# Edits to a minibinder against an actinomycete FMN reductase

## The sequences and the site

Target, an FMN reductase from Actinomycetes: MSTAVVVGNPRPASRTLAAATLLAGQLTGTTPDPVVDLATVGAGLLELDDPGTGRLVEQVEQADVVVFACPTYKGTYTGLLKLFLDRFEARPRPALAVPLMLGAGPGHSLAAELTLRPVLAELGFTTVRGLYVLDSQHDDPAAHAAWLEQVRPVVSALHRSGASA

Starting design, a minibinder of 84 residues: GLKDFVKEVVEIYEKAKKDPSVEDQFMELVEDAYRKHDFEGEFSEEEQKKIDKVNAKNADQLEKGVPKKEAMDSLVKDFKEAAQ

Computed backbone of the complex, before any changes:
């Protein structure tokens, strides 16, 4: 089962990237490939026909599971992540999308579920409930434990469906 | 850096004492201030660790049911100490 990670943090090599990579490994036991750190893509995100960005979209679409991650800005996902998401055509997709957001405190605990998940569903991904973690917990695997208990049956079902004879 | 962020937190706190709408929005305004400074890359790894510790304590206090005003007062005190 392949995984991709997409990170919409405006600075590269962020704590958001660390959290997303950790979660991807916990979900699938594999190293994510590709890992798309959108801060490094730059102005190509503003150009609808940029071939580099287009190749990233194609690579991400081929994964079985995609973790879409960003910090919480103004109670919602970053504009940077949305620029990348706007490059996807809205159509049914077999890939499972995992919404992950980081925040400084508990006030936005529903941000991933109420803001990011609906966009991913609109694009045609199968989605799971959004995960919100504190910035201080970016490298703490225990912060994901309750969420993983709920989501692993869905991930397992997706894997069995893809492997069925 | 941390000192500039904490200066802004203290300004928000002083406004919250005088204006119930700012008090109601206190945690949101502090988060906005943090994200602004973080967006500009203003925090070192050491400063980030101090901020994380203060925020973790605040989250724990709120989870344990510490009154919102007491948790706000404690948060500001802890940020001031971290910035010294």
């Amino acid at each position: 089962m392949s995984t991709a990670v997409v990170v919409g943090n405006p600075r590269p090599a962020s704590r958001t990237l660390a959290a997303a990579t950790l979660l991807a490994g916990q979900l699938t036991g594999t190293t994510p490939d590709p890992v798309v750190d959108l801060a490094t893509v730059g102005a190509g995100l503003l150009e609808l026909d940029d071939p580099g960005t287009g190749r990233l979209v194609e690579q991400v679409e081929q994964a079985d599971v995609v973790v879409f991650a960003c910090p919480t800005y103004k109670g919602t996902y970053t504009g940077l992540l949305k620029l990348f998401l706007d490059r996807f055509e809205a159509r049914p997709r077999p890939a499972l999308a995992v919404p992950l957001m980081l925040g400084a405190g508990p006030g936005h605990s529903l941000a991933a579920e109420l803001t990011l998940r609906p966009v991913l569903a609109e694009l045609g991904f199968t989605t799971v409930r959004g995960l919100y973690v504190l910035d201080s917990q970016h490298d703490d695997p225990a912060a994901h434990a309750a969420w993983l208990e709920q989501v692993r049956p869905v991930v397992s079902a997706l894997h069995r469906s893809g492997a069925s004879a | 850096g941390l000192k500039d962020f904490v200066k802004e937190v203290v300004e928000i706190y002083e406004k919250a004492k005088k204006d119930p709408s700012v008090e109601d929005q206190f945690m949101e305004l502090v988060e906005d201030a943090y994200r602004k400074h973080d967006f500009e890359g203003e925090f070192s790894e050491e400063e980030q660790k101090k901020i994380d510790k203060v925020n973790a304590k605040n989250a724990d206090q709120l989870e344990k049911g510490v009154p919102k005003k007491e948790a706000m007062d404690s948060l500001v005190k802890d940020f001031k100490e971290a910035a010294q």

The target site consists mostly of loops. It includes Pro10, Arg11 and the helical Arg15, the stretch from Pro71 to Gly75, a glycine-rich segment from Leu102 to Ser109, and a patch formed by Tyr132, Leu134, Asp135 and Ser136.

All structures and effects on binding described here come from a predictive model, not from experiments. Each trial edits the parent sequence, meaning the best design so far, and is compared with it. The starting design has no reliably predicted position on the target.

## Polar and charged positions on helices 2 and 3

Trial 1 combines Arg35Gln in binder helix 2 with Glu63Asn in helix 3, and comes out behind in the prediction. Both edits exchange a charge for a neutral amide. Neither design is placed with confidence, so contacts cannot explain the result, and the edits are dropped.

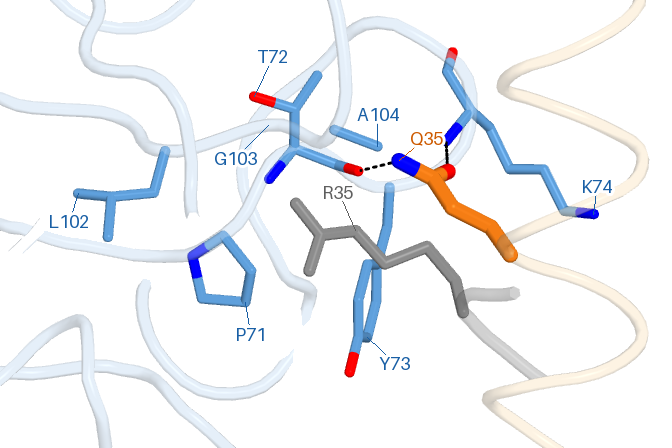
Arg35Gln is shown with the old side chain in gray, the new one in orange and target residues, including Thr72, Tyr73 and Leu102, in blue. In every panel, a dashed line is a polar contact in that particular model; the discussion ignores those that don't recur across predictions.

In trial 2, Glu31Asn in helix 2 is expected to reduce affinity. The side chain becomes shorter and loses its charge, but without a dependable model of either complex it is unclear which change matters.

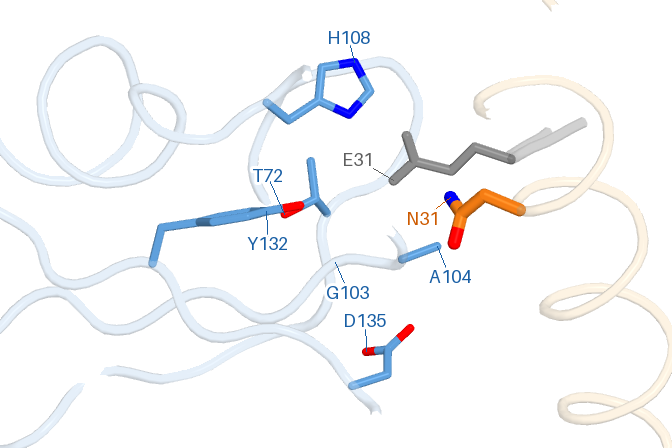
Glu31Asn is shown with target residues including Ala104, His108 and Tyr132.

Trial 3 pairs Tyr34Arg in helix 2 with Asp52Tyr in helix 3, and the modelled interaction gets weaker. An aromatic ring gives way to a positive charge, and a small acid to a bulky ring. The binder's placement remains uncertain, and the starting design is still the parent sequence.

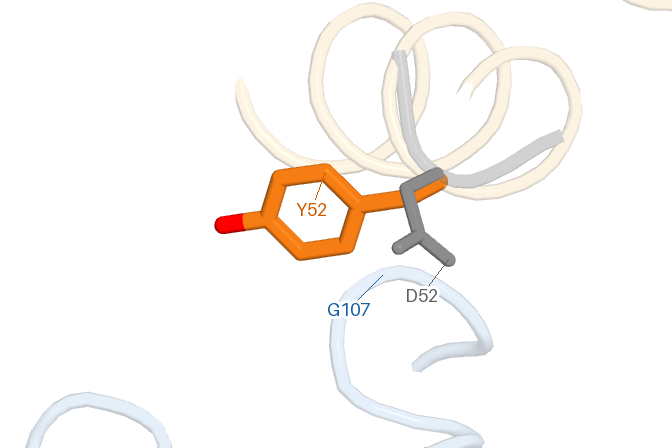
Asp52Tyr is shown near target Gly107, with the old binder laid onto the new pose.

Trial 4 makes Glu28Ser in helix 2, and the variant is more likely to bind, by the model. The binder now takes a well-defined position, with Ser28 just brushing target His108. So light a contact suggests that the benefit lies mainly in removing a long, charged side chain from a tight spot. Ser28 is carried forward.

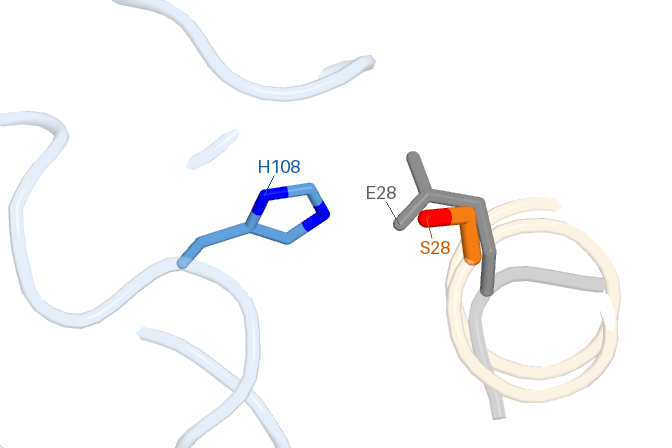
Glu28Ser is shown beside target His108.

## The helix faces that meet the target loops

With Ala59Met in helix 3, trial 5 comes out far behind in the prediction. Binder Ala59 rests against target Pro106, whereas the methionine variant has no settled placement. The larger side chain appears to be poorly accommodated in this parent sequence, which keeps alanine.

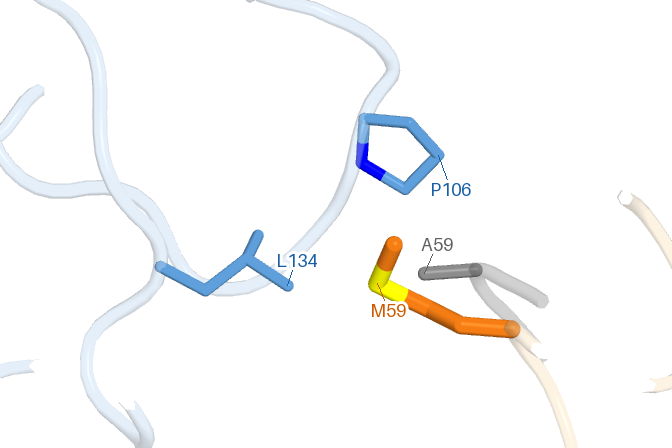
Ala59Met is shown with target Pro106 and Leu134.

Trial 6, Asp52Thr in helix 3, weakens the modelled interaction. Binder Asp52 forms a salt bridge with target Arg15 and lies against target Ser136. Neutral threonine cannot pair with the arginine's charge, which may be why the complex is no longer predicted reliably.

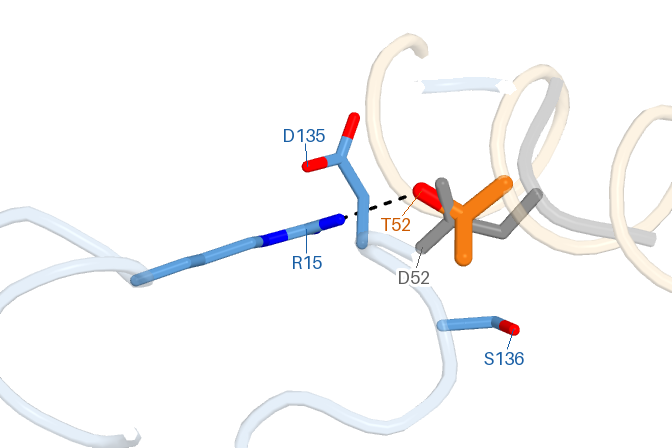
Asp52Thr is shown with target Arg15, Asp135 and Ser136.

Asp32Leu in helix 2, the edit of trial 7, is expected to reduce affinity sharply. Binder Asp32 makes a salt bridge with target Lys74, and with leucine the binding position becomes uncertain. A hydrophobic side chain is probably a poor partner for this polar part of the target.

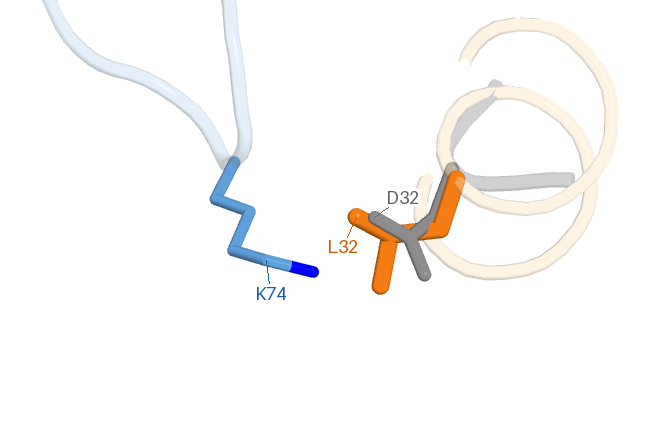
Asp32Leu is shown near target Lys74, with the variant laid onto the earlier design's pose.

In trial 8, Ser28Thr leaves the design much less likely to bind, by the model. Serine grazes target His108, while the threonine variant cannot be placed with confidence. Threonine keeps the hydroxyl and adds only a methyl branch. Since glutamate also fares worse here, the likely reading is that binder position 28 has very little room.

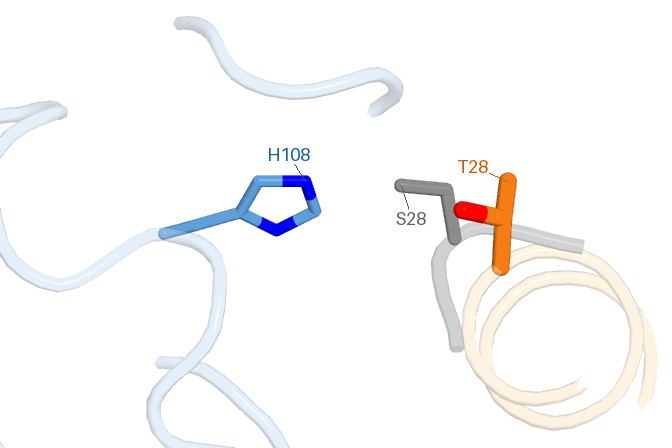
Ser28Thr is shown beside target His108.

Trial 9 combines Glu31Asp and Phe39Glu, both in helix 2, and falls behind in the prediction. Binder Glu31 lies against target Ala104 and hydrogen bonds to its backbone and to target His108, while binder Phe39 rests on target Pro10. The variant loses its defined placement. Aspartate may be too short for those hydrogen bonds, and glutamate is a poor substitute for a ring against proline, but the two effects cannot be separated.

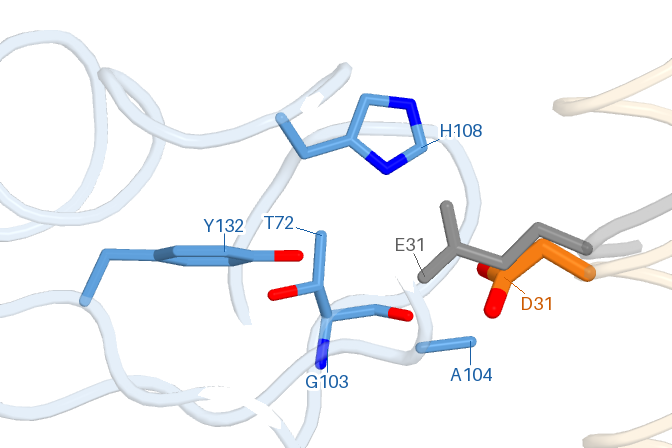
Glu31Asp is shown with target residues including Gly103, Ala104 and His108.

The edit in trial 10 is Asn55Arg in helix 3, and the modelled interaction gets weaker. Binder Asn55 makes light contact with target Ala104, and arginine leaves the complex poorly defined. A long, positive side chain may not fit so near the target backbone. The parent sequence still differs from the start only by Glu28Ser.

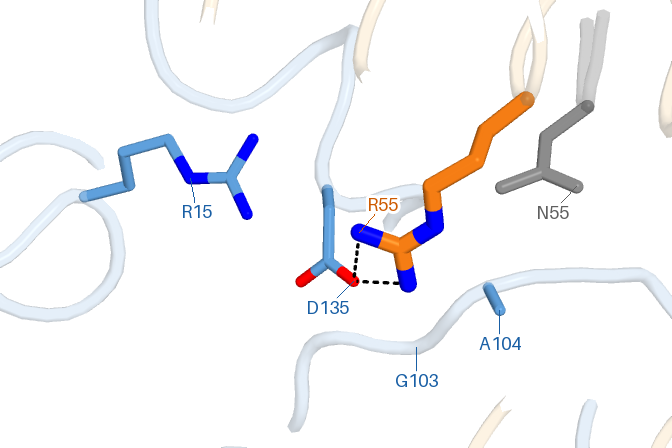
Asn55Arg is shown with target Arg15, Gly103, Ala104 and Asp135.

## Around target Pro106 and Leu134

Trial 11 introduces Met27Phe in helix 2, which is expected to enhance affinity. Neither side chain keeps up a contact with the target, so the effect seems indirect, perhaps through altered packing of the binder's helices.

Binder Ser28 now hydrogen bonds to the backbone of target Gly107 and presses against target His108, and binder Glu31 meets target Gly105. In exchange, Glu31 loses its hydrogen bond to the target Ala104 backbone, binder Asp32 its salt bridge with target Lys74, and binder Ala59 its close packing with target Pro106. That salt bridge therefore appears dispensable, at least in this setting. Phe27 joins the parent sequence.

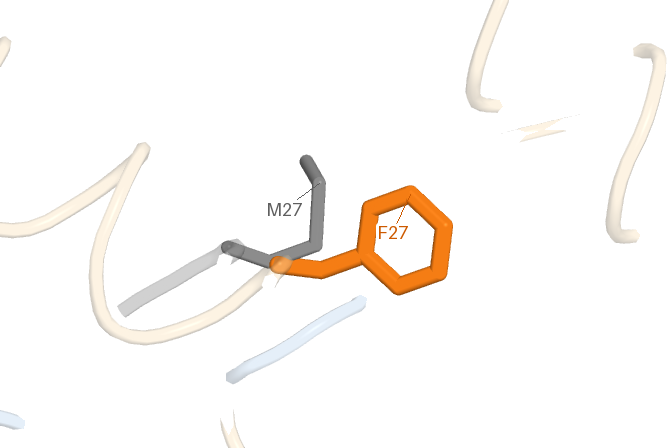
Met27Phe is shown with no target residue close enough to be drawn.

In trial 12, Ala56Tyr in helix 3 comes out behind in the prediction. Alanine skims target Ser136, and the much larger tyrosine makes only glancing contact with target Leu134, Ser136 and Gln137. Meanwhile, binder Ser28 and Glu31 lose the contacts they gained in trial 11. The ring may push the binder away from the glycine-rich loop while offering little in return, and Ala56 stays.

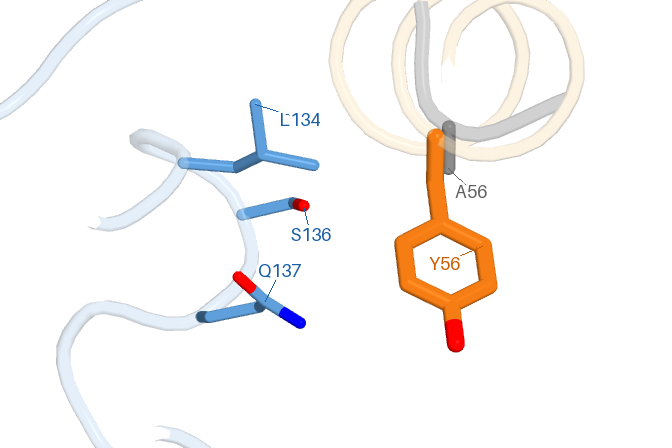
Ala56Tyr is shown with target Leu134, Ser136 and Gln137.

Trial 13 applies Ala59Met to the current parent sequence, and the modelled interaction gets much stronger. Where alanine only brushes target Pro106 and Leu134, the flexible, nonpolar methionine settles against target Gly105, Pro106, Tyr132 and Leu134. Binder Phe27 and Glu31 also come to rest on Pro106. Binder Ser28 no longer presses on target His108, and binder Arg35 loses both its packing with target Gly103 and its closeness to the like charge of target Arg15.

Met59 is carried forward. The same edit falls far behind in trial 5, and the two parent sequences differ only at position 27. Phe27 thus changes the predicted value of Met59, possibly by shifting the binder enough to make room for it.

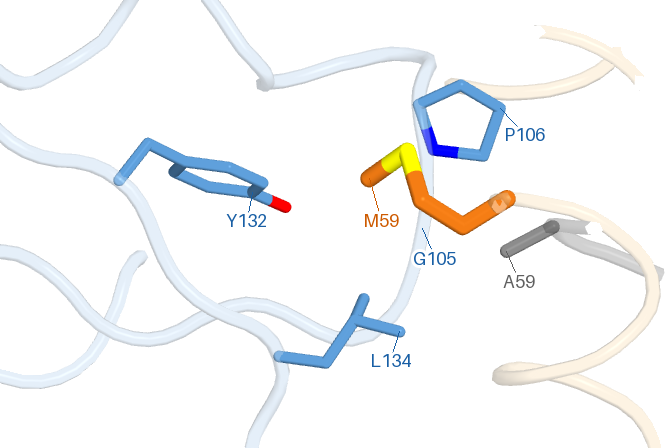
Ala59Met is shown with target Gly105, Pro106, Tyr132 and Leu134.

## The charged edge and the nonpolar patch

Asp38Pro in helix 2 makes the design of trial 14 less likely to bind, by the model. Aspartate has a faint contact with target Arg11, whereas proline sits against target Tyr73. Proline removes a negative charge near the target's arginines and lacks the backbone NH used in helical hydrogen bonding. Either cost could outweigh the new packing, and the edit is dropped.

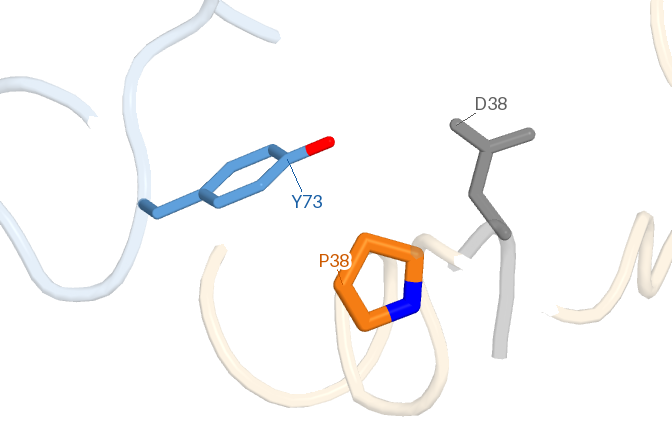
Asp38Pro is shown near target Tyr73, with the old binder laid onto the new pose.

Trial 15 combines Asn58Ser and Met59Ala in helix 3 and is expected to reduce affinity. Binder position 58 loses its light touch on target Pro106, and alanine at 59 only grazes target Pro106 and Leu134. Binder Phe27 and Glu31 also lose their packing with Pro106, although binder Ser28 regains its packing with target His108. This resembles a reversal of trial 13 and points to the loss of methionine, but Asn58Ser may contribute.

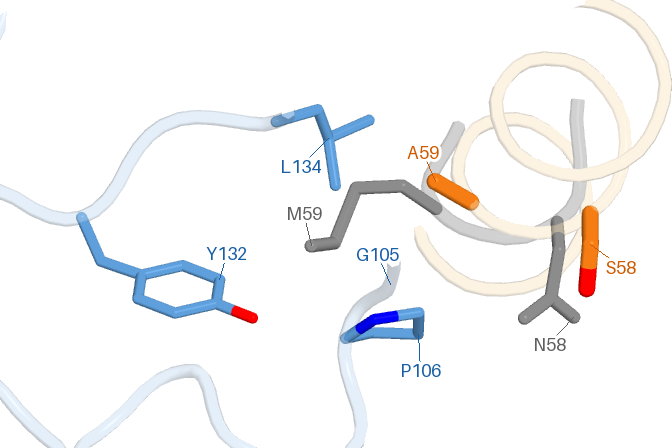
Met59Ala and Asn58Ser are shown with target Gly105, Pro106, Tyr132 and Leu134.

In trial 16, Asp32Lys with Met59Val comes out far behind in the prediction. In the parent sequence, binder Asp32 now hydrogen bonds to target His108 and binder Met59 covers the nonpolar patch. The variant has no dependable placement. Lysine reverses the charge in the neighborhood of target Lys74 and His108, a plausible penalty given the result for Asp32Leu, though the shorter valine may share the blame. Neither edit is kept.

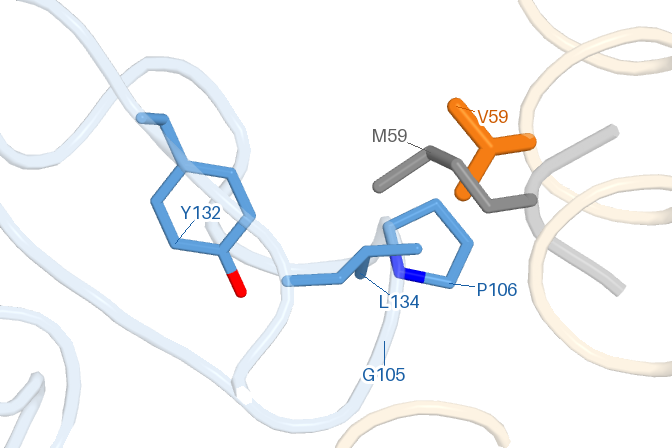
Met59Val is shown with target Gly105, Pro106, Tyr132 and Leu134.

Trial 17 pairs Asp38Glu with Met59Val, and the variant is more likely to bind, by the model. The longer acid at binder position 38 reaches a salt bridge with target Arg15, though it also approaches the like charge of target Asp135. Binder Val59 holds on to target Gly105, Pro106 and Leu134 but falls short of Tyr132. Binder Gln48 comes to lie against target Arg15, and binder Arg35 is again near that positive charge.

The salt bridge may compensate for the reduced packing, but neither edit is tested alone. Valine is tolerated here, which adds to the suspicion that lysine drives the result of trial 16. Both edits enter the parent sequence.

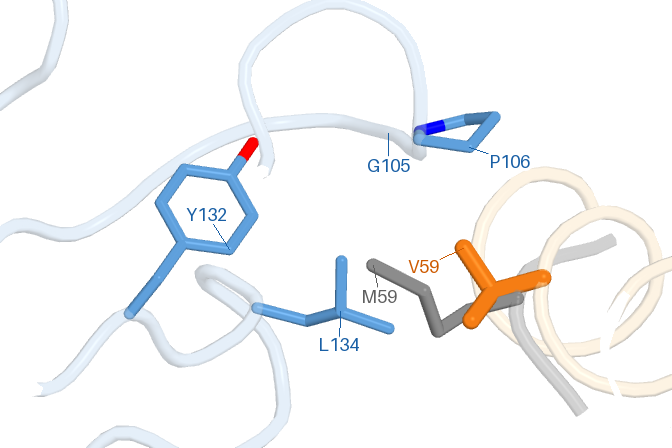
The Met59Val edit of trial 17 is shown among target Gly105, Pro106, Tyr132 and Leu134.

With Val59Met and Leu62Ile in helix 3, trial 18 strengthens the modelled interaction. Methionine again reaches target Tyr132, and isoleucine rests on target Pro106 as leucine does. Binder Asn58 also closes onto Pro106, while binder Arg35 and Gln48 draw away from target Arg15. Fuller coverage of the patch and less charge repulsion are reasonable explanations, though the credit cannot be divided between the edits. Both are kept.

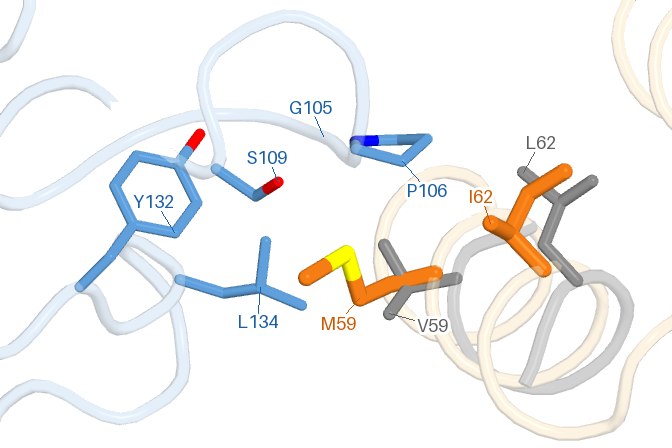
Val59Met and Leu62Ile are shown with target Gly105, Pro106, Ser109, Tyr132 and Leu134.

## The whole interface

The best design overall is that of trial 18: GLKDFVKEVVEIYEKAKKDPSVEDQFFSLVEDAYRKHEFEGEFSEEEQKKIDKVNAKNMDQIEKGVPKKEAMDSLVKDFKEAAQ

It differs from the start by Met27Phe, Glu28Ser, Asp38Glu, Ala59Met and Leu62Ile. It comes out far ahead of the starting design in the prediction, and its interface is modelled with confidence.

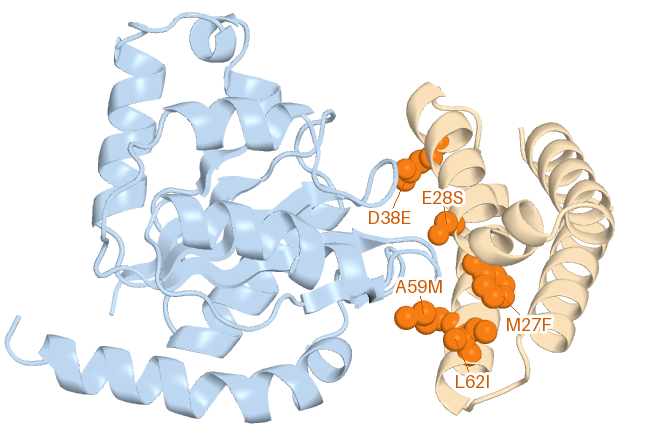
The final complex is shown with the target in pale blue, the binder in pale orange and the side chains that differ from the start as orange spheres.

## What the target wants from a binder

The predictions favor nonpolar packing around target Pro106, supplied by binder Phe27, Met59 and Ile62, with Asn58 alongside. Methionine at 59 extends this packing to target Tyr132 and Leu134, but is favored only in the designs that carry Phe27. Beside the glycine-rich loop they favor a small serine at binder position 28, which hydrogen bonds to the target Gly107 backbone, and a glutamate at 31, which hydrogen bonds to target Gly107 and His108. Binder Tyr34 and Asn55 lie against target Ala104, with Asn55 bonding to its backbone.

On the polar side, binder Arg35 pairs with target Asp135 and bonds to the backbone of target Thr72 and Leu102. Binder Asp52 pairs with target Arg15, and binder Phe39 covers target Pro10 and Tyr73. Acids are also preferred at binder positions 32 and 38, although the role of Glu38 is uncertain, since the final model places it near target Asp135 without a steady salt bridge to Arg15.

The predictions disfavor larger side chains at binder position 28, leucine at 32, proline at 38, arginine at 55, tyrosine at 56 and the neutral replacements tried at 31 and 52. Lysine at 32, aspartate at 31 and replacements of Tyr34, Arg35 and Phe39 also fall behind, but only within paired edits, so the evidence against each is less direct.